# Reading a Nanobody Interface, Edit by Edit

The target is D,D-heptose 1,7-bisphosphate phosphatase from the Pseudomonas syringae group, an enzyme that helps make the heptose building blocks of bacterial lipopolysaccharide. The chain shown may be one domain of it.

Target sequence: MARHYSADLKGLWFVGDSKGDLQAALAVDAQPVLVLTGKGRKTMNGEVPTGTLIFDDLAAVAAELIHTSASLNN

The site poses a mixed chemical problem. At its center, the strand residues L53, I54 and F55 offer a greasy surface, and a strand also has backbone groups that want hydrogen-bond partners. Around this lie charges: R41 on one helix, E64 on another, and D56 in a loop. M44, L36, A60, A63 and H67 fill in the edges. A binder has to cover the greasy part without stranding the charged part.

The binder is a nanobody, numbered sequentially along the chain shown.

Starting design: QVQLVESGGGLVQAGDSLRVSCAGSGFTFSNSALGWFRQAPGKEREFVASISAFGRTVYADSVRGRFTISRDNAESMMYLQMNSLKPEDTAVYYCAASDYLSGPGRSPDLYDYWGQGTQVTVSS

The two are predicted to dock like this:
Amino acid sequence: MARHYSADLKGLWFVGDSKGDLQAALAVDAQPVLVLTGKGRKTMNGEVPTGTLIFDDLAAVAAELIHTSASLNN
Amino acid sequence: QVQLVESGGGLVQAGDSLRVSCAGSGFTFSNSALGWFRQAPGKEREFVASISAFGRTVYADSVRGRFTISRDNAESMMYLQMNSLKPEDTAVYYCAASDYLSGPGRSPDLYDYWGQGTQVTVSS
């Protein structure tokens, strides 16, 4: 195992606000991430892929990535 | 049936510490973002602190450095350790949970489930 290799959180977080964005993430084996700005609240009320991470906005996504990297970086 | 039950409130003196607790049931506690809010008489409910399912915490400016939010997923408990209490911390404290939100949330409308509240009174 690489010393802090974060599976990188499935390699790449693919962030969007629509069902199409989430499906695009799955198509490239990225981690689907939904933000609730823009179309996101509407998208959340529908069907979202299992394992989708949901955040208030893009700033919240960035803060979580920084936190998660710090937690794994030891 | 989802339930959130707060406990641990009471009357304390300014400068004292108090820990309030929230027991959750009826949902997947470990996957939920959790929060503490408070409401003083005649005021709107105000954000206090939130903790994500990933352990990241955010605090209102008025409590940062004095309050610590934590969670125990094995026991389905959330806690708020309140140190250096002030009379302006007097309020009913509510726990809240969102079973969809992955990060911490400051807005009450992000939370689906709410407790009945526990009274904290800080006298001078």

Two loops do the work. In CDR2, binder F54 rests on target L53 and E64, and its backbone hydrogen-bonds to H67. Binder R56 lies against A63, E64 and H67 and forms a salt bridge with E64. In CDR3, Y100 covers M44 and I54, L101 covers F55, and D109 pairs with R41. Binder S102 sits on L53 and F55, and both its backbone and its side chain hydrogen-bond to the backbone of I54.

All structures and outcomes below are computed; none has been measured in a laboratory. Each candidate is compared with the baseline, the best design so far.

## F to V at position 54, G to A at position 103, L to V at position 110

This candidate changes one CDR2 residue and two in CDR3. It is predicted to destabilize the complex, so the baseline stays. F54 had rested on L53 and E64, G103 lay lightly beside I54, F55 and E64, and L110 lightly met L36, R41 and D56. The model gives no trustworthy placement for the replacements. V is smaller than F and not aromatic, so it probably covers L53 less well, but the three edits cannot be separated.

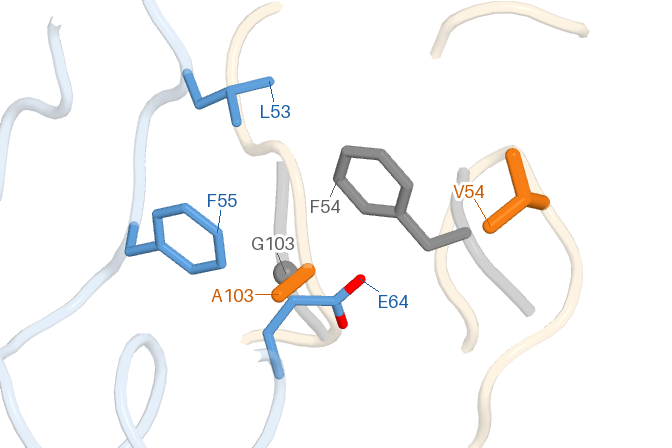
Close-up of F to V at position 54 and G to A at position 103, with old side chains gray, new ones orange, and target residues L53, F55 and E64 blue. Only one of the repeated predictions is pictured each time, with dashes for its possible hydrogen bonds; the discussion ignores those that don't recur across predictions.

## G to R at position 55, G to K at position 103, L to H at position 110

Here two glycines gain long basic side chains and a leucine becomes histidine. The set is predicted to destabilize the complex, and the baseline is kept. Before the edits, G55 grazed H67, while G103 and L110 had the light contacts already described. Afterward the modelled pose is too uncertain to read. Bulk where glycine had none is a plausible cause, though nothing here isolates it.

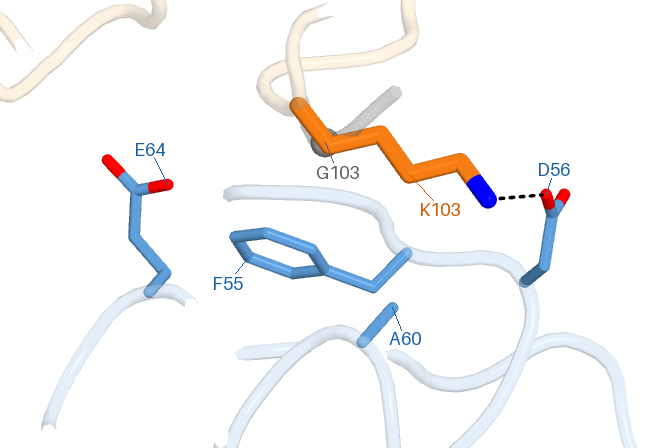
Close-up of G to K at position 103, with target residues F55, D56, A60 and E64.

## R to W at position 56, Y to I at position 100, S to W at position 102

Three contact residues change together in this candidate. The prediction is again a destabilized complex, and the baseline does not move. R56 had supplied the salt bridge to E64, Y100 the cover over M44 and I54, and S102 the hydrogen bonds to I54. No dependable pose emerges for the new side chains. One likely factor is charge: W cannot replace the salt bridge that R made with E64. The other two edits may matter as much.

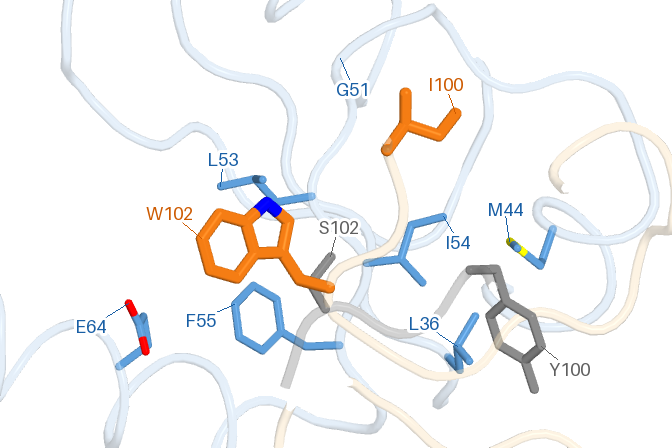
Close-up of S to W at position 102 and Y to I at position 100, with target residues L36, M44, G51, L53, I54, F55 and E64.

## D to E at position 109

This single edit lengthens an acidic side chain by one carbon. It is predicted to leave the stability of the complex about unchanged, so the baseline stays. D109 had formed a salt bridge with target R41, whereas E109 shows no lasting contact with the target. The charge is the same in both, which may be why so little changes, but the lost contact has no visible cost and the contacts do not explain that.

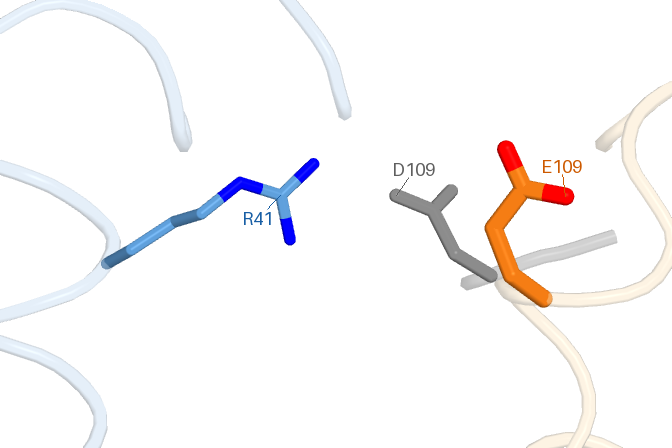
Close-up of D to E at position 109, with target residue R41.

## Y to R at position 100, D to E at position 109, L to I at position 110

The edit at 109 returns, now with two neighbors in CDR3. Together they are predicted to destabilize the complex, and the baseline holds. Y100 had covered M44 and I54, D109 had paired with R41, and L110 had lightly met L36, R41 and D56. The new contacts cannot be read with confidence. Since E109 alone is close to neutral, the loss probably involves R100, I110 or the combination, and the contacts do not say which.

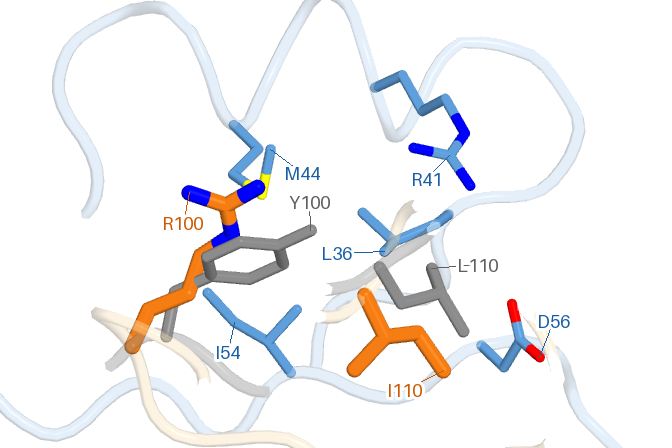
Close-up of Y to R at position 100 and L to I at position 110, the variant laid onto the earlier design's pose, with target residues L36, R41, M44, I54 and D56.

## G to R at position 103

Only G103 changes, from no side chain to a long, positively charged one. The complex is predicted to be destabilized, leaving the baseline in place. G103 sits close to target I54, F55 and E64 and touches them only slightly; with R103 the model no longer commits to a pose. A positive charge near E64 might have been expected to help, so the likelier problem is size.

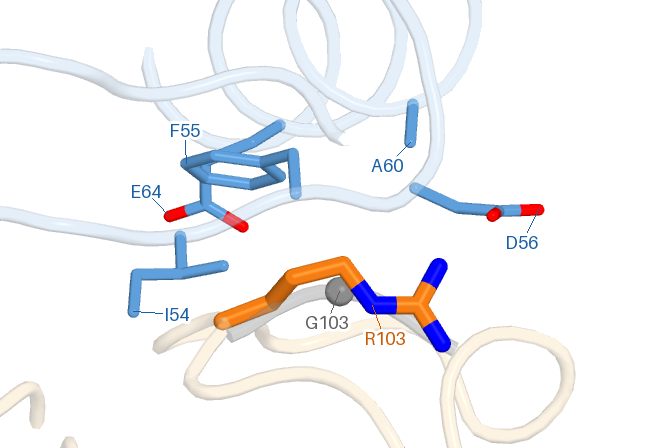
Close-up of G to R at position 103, with target residues I54, F55, D56, A60 and E64.

## G to W at position 103

The same glycine now becomes a large aromatic residue. This too is predicted to destabilize the complex, and the baseline is unchanged. In place of G103's light contact with I54, F55 and E64, W103 has no reliable modelled position. Greasy neighbors would seem to welcome an aromatic ring, so its failure fits the same inference: there is little room here for a side chain.

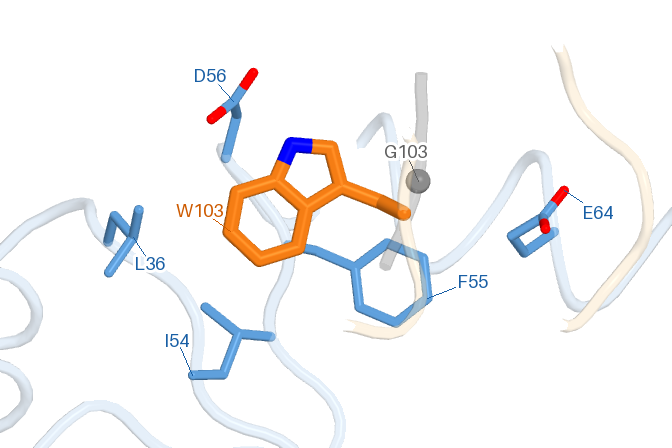
Close-up of G to W at position 103, with target residues L36, I54, F55, D56 and E64.

## S to T at position 102

This edit adds one methyl group and keeps the hydroxyl. It is predicted to stabilize the complex, and the candidate becomes the new baseline. S102 had touched L53 and F55; T102 touches I54 as well and keeps both its backbone and side-chain hydrogen bonds to the I54 backbone. Next door, the backbone of G103 now hydrogen-bonds to the backbone of I54. The extra methyl probably adds a little greasy contact with the strand.

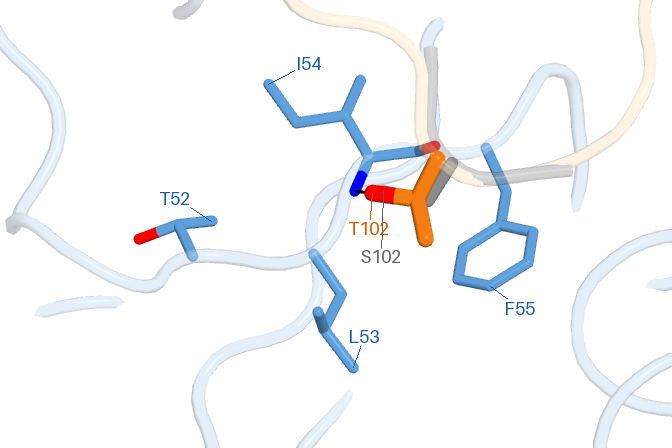
Close-up of S to T at position 102, with target residues T52, L53, I54 and F55.

## G to S at position 105, S to N at position 107

Two CDR3 residues with no lasting target contact are edited together. The pair is predicted to stabilize the complex and is carried forward as the baseline. S105 now hydrogen-bonds to target D56, N107 lightly meets R41, and the unedited L110 settles against L36. Glycine has no side chain to offer D56, while serine brings a hydroxyl, a sensible partner for an acid. How much of the gain belongs to each edit remains open.

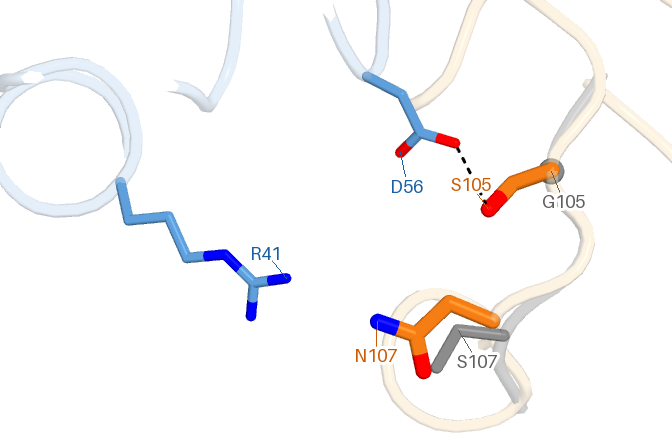
Close-up of G to S at position 105 and S to N at position 107, with target residues R41 and D56.

## L to F at position 101, S to T at position 105, L to F at position 110

Two leucines become phenylalanines, and the new serine becomes threonine. The complex is predicted to be strongly destabilized, so the baseline stays. L101 had covered I54 and F55, S105 had bonded to D56, and L110 had rested on L36. None of the replacements has a pose worth interpreting. The phenylalanines are as greasy as leucine but bulkier, so crowding is a reasonable suspicion, shared among three edits.

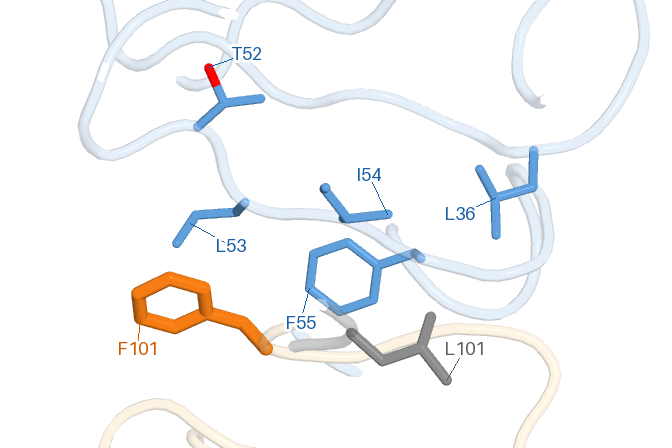
Close-up of L to F at position 101, the variant laid onto the earlier design's pose, with target residues L36, T52, L53, I54 and F55.

## T to S at position 102

This edit takes the methyl group away again. The prediction is a large destabilization, and the baseline keeps T102. S102 still reaches L53 and F55 and still makes its hydrogen bonds to the I54 backbone; only its side-chain contact with I54 disappears. Losing that greasy contact points the right way, but it seems too small to account for so large a drop.

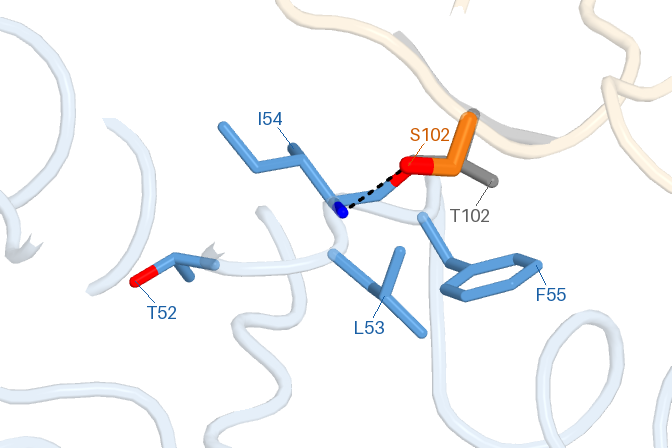
Close-up of T to S at position 102, with target residues T52, L53, I54 and F55.

## G to V at position 103

G103 now receives a compact, branched, greasy side chain. The edit is predicted to destabilize the complex severely, and the baseline remains. G103 had been giving a backbone hydrogen bond to the strand at I54, and with V103 no confident placement survives. Even a modest side chain does badly here, in keeping with the idea that space is short.

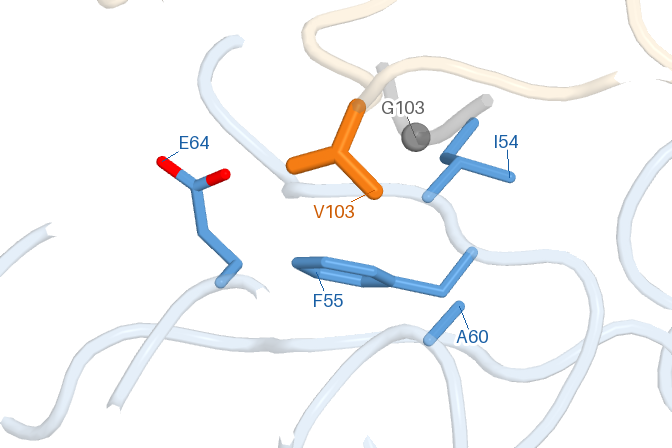
Close-up of G to V at position 103, with target residues I54, F55, A60 and E64.

## Y to R at position 100

An aromatic residue gives way to a long, positively charged one, this time alone. The complex is predicted to be stabilized, and R100 enters the baseline. Y100 had covered M44 and I54, while R100 keeps only M44. L101 also lets go of F55. In return, the backbone of R56 hydrogen-bonds to H67 and L110 rests on R41. The carbon chain of R can plausibly lie along M44 while its charged end stays in water. The same edit sat in a losing set earlier, so its partners or the older baseline may have mattered.

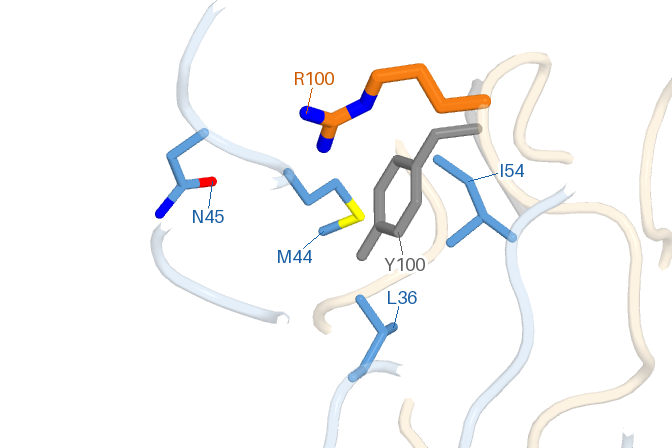
Close-up of Y to R at position 100, with target residues L36, M44, N45 and I54.

## D to E at position 109, tested again

The acid at 109 is lengthened once more, now on a changed baseline. As before, the predicted stability is about the same, and the baseline keeps D109. This time D109 had only slight contact with target R41, and E109 forms a salt bridge with it. The longer side chain may reach R41 more easily, yet the modelled bridge brings no clear predicted gain.

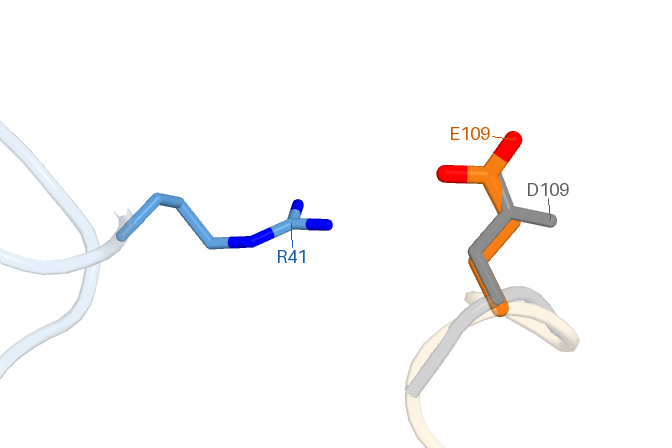
Close-up of D to E at position 109, with target residue R41.

## A to I at position 53, T to S at position 102, D to E at position 109

This candidate joins a CDR2 edit to two CDR3 edits already seen singly. Together they are predicted to stabilize the complex, and all three enter the baseline. A53 had no lasting target contact; I53 lightly meets L53. S102 keeps everything T102 had, including the contact with I54, and E109 pairs with R41. I53 adds some greasy surface near L53, a possible source of the gain. But S102 now sits in a different setting from the one where it failed, so credit cannot be assigned.

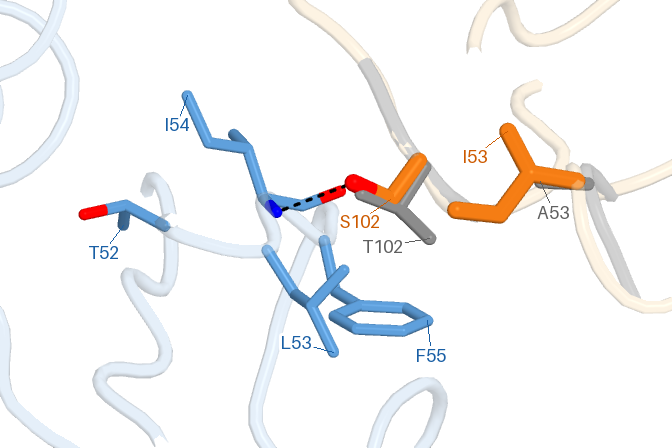
Close-up of T to S at position 102 and A to I at position 53, with target residues T52, L53, I54 and F55.

## S to H at position 52, R to G at position 100, S to E at position 102

Three contact residues change at once. The set is predicted to destabilize the complex strongly, and the baseline survives. S52 had hydrogen-bonded to E64, R100 had lain on M44, and S102 had held the L53 to F55 strand. The new pose cannot be trusted. Placing a negative charge at 102, against such a greasy strand, is a likely contributor, though G100 also gives up its whole side chain.

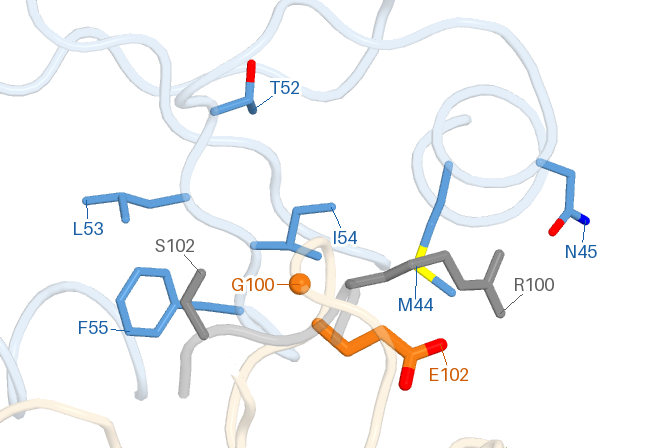
Close-up of S to E at position 102 and R to G at position 100, the variant laid onto the earlier design's pose, with target residues M44, N45, T52, L53, I54 and F55.

## P to L at position 104

A single proline in CDR3 becomes leucine. This is predicted to be strongly destabilizing, so P104 stays in the baseline. P104 only grazes D56 and E64, and L104 only grazes D56 and A60. The larger changes lie elsewhere. L101 regains F55, and S105 and L110 move against D56, but F54 loses its backbone hydrogen bond to H67, R56 loses its salt bridge to E64, and L110 leaves R41. Proline is more rigid than leucine, so it may help hold the loop in shape.

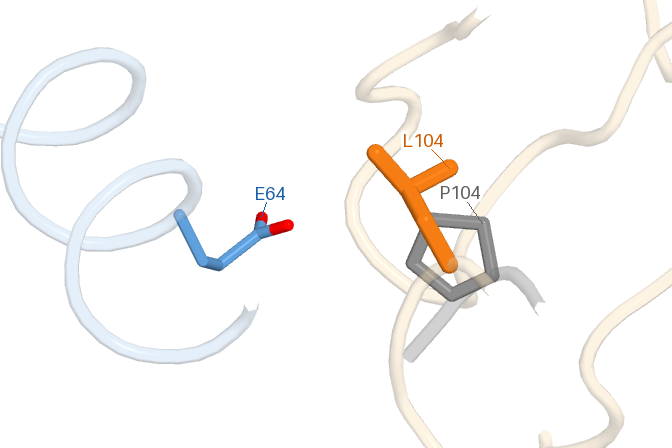
Close-up of P to L at position 104, with target residue E64.

## R to L at position 100, N to G at position 107, E to Y at position 109

The last candidate removes polar or charged side chains at three CDR3 positions. It is predicted to destabilize the complex, and the baseline stands. L100 still covers M44, N107's slight contact with R41 is gone, and Y109 hydrogen-bonds to R41 where E109 had made a salt bridge. F54 also loses its backbone bond to H67, and L110 its contact with R41. Y is neutral, so it cannot match the charge pairing of E with R41, but the edits are not separable.

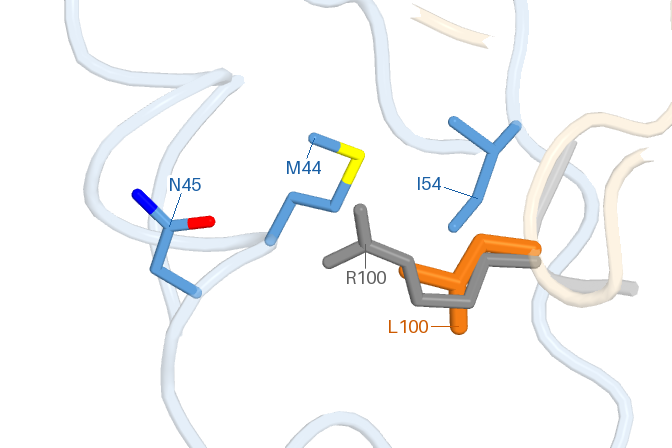
Close-up of R to L at position 100, with target residues M44, N45 and I54.

## The design that remains

The overall best is the baseline set by the edits at 53, 102 and 109. Relative to the start it carries I53, R100, S105, N107 and E109, with S102 back to its original identity. It is predicted to be far more stable in complex than the starting design.

Final design: QVQLVESGGGLVQAGDSLRVSCAGSGFTFSNSALGWFRQAPGKEREFVASISIFGRTVYADSVRGRFTISRDNAESMMYLQMNSLKPEDTAVYYCAASDRLSGPSRNPELYDYWGQGTQVTVSS

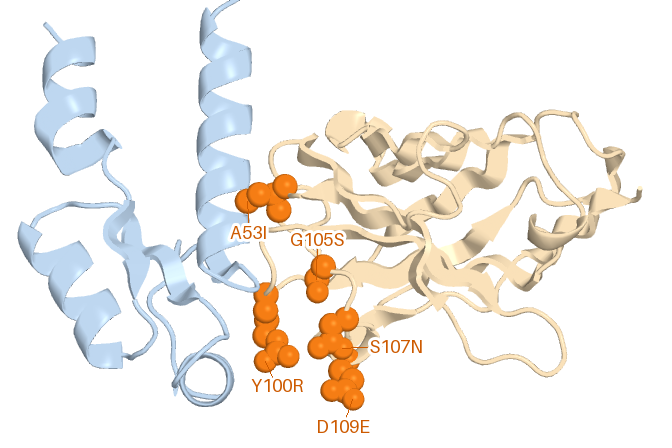
The whole final complex, target pale blue and binder pale orange, with the side chains that differ from the start shown as orange spheres.

## What this target wants from a binder

The predictions favor a small hydroxyl residue at binder position 102, facing the L53 to F55 strand and bonding to the I54 backbone. Whether S or T is better depends on the surroundings. W and E appear only in losing sets. Position 103 is best left as glycine: R, W and V each fail alone, and A and K fail in company. P104 also deserves to stay, on the evidence of one edit.

Around the strand, the interface wants polarity matched to the target. In the final model, S52 and R56 engage E64, S105 engages D56, and E109 engages R41. An acid suits position 109, but D and E rank alike when swapped alone, so a drawn salt bridge is no promise of a gain. At position 100, R over M44 is favored in the later baseline, while its earlier failure came with other edits.

Greasy contacts matter too. F54 and L101 cover the strand, and L110 rests near L36 and R41; every set that replaced one of them lost, though none tested it alone. I53 is a reasonable addition with unproven individual credit. What the predictions warn against most clearly is bulk at 103, and, less certainly, charge against the strand at 102.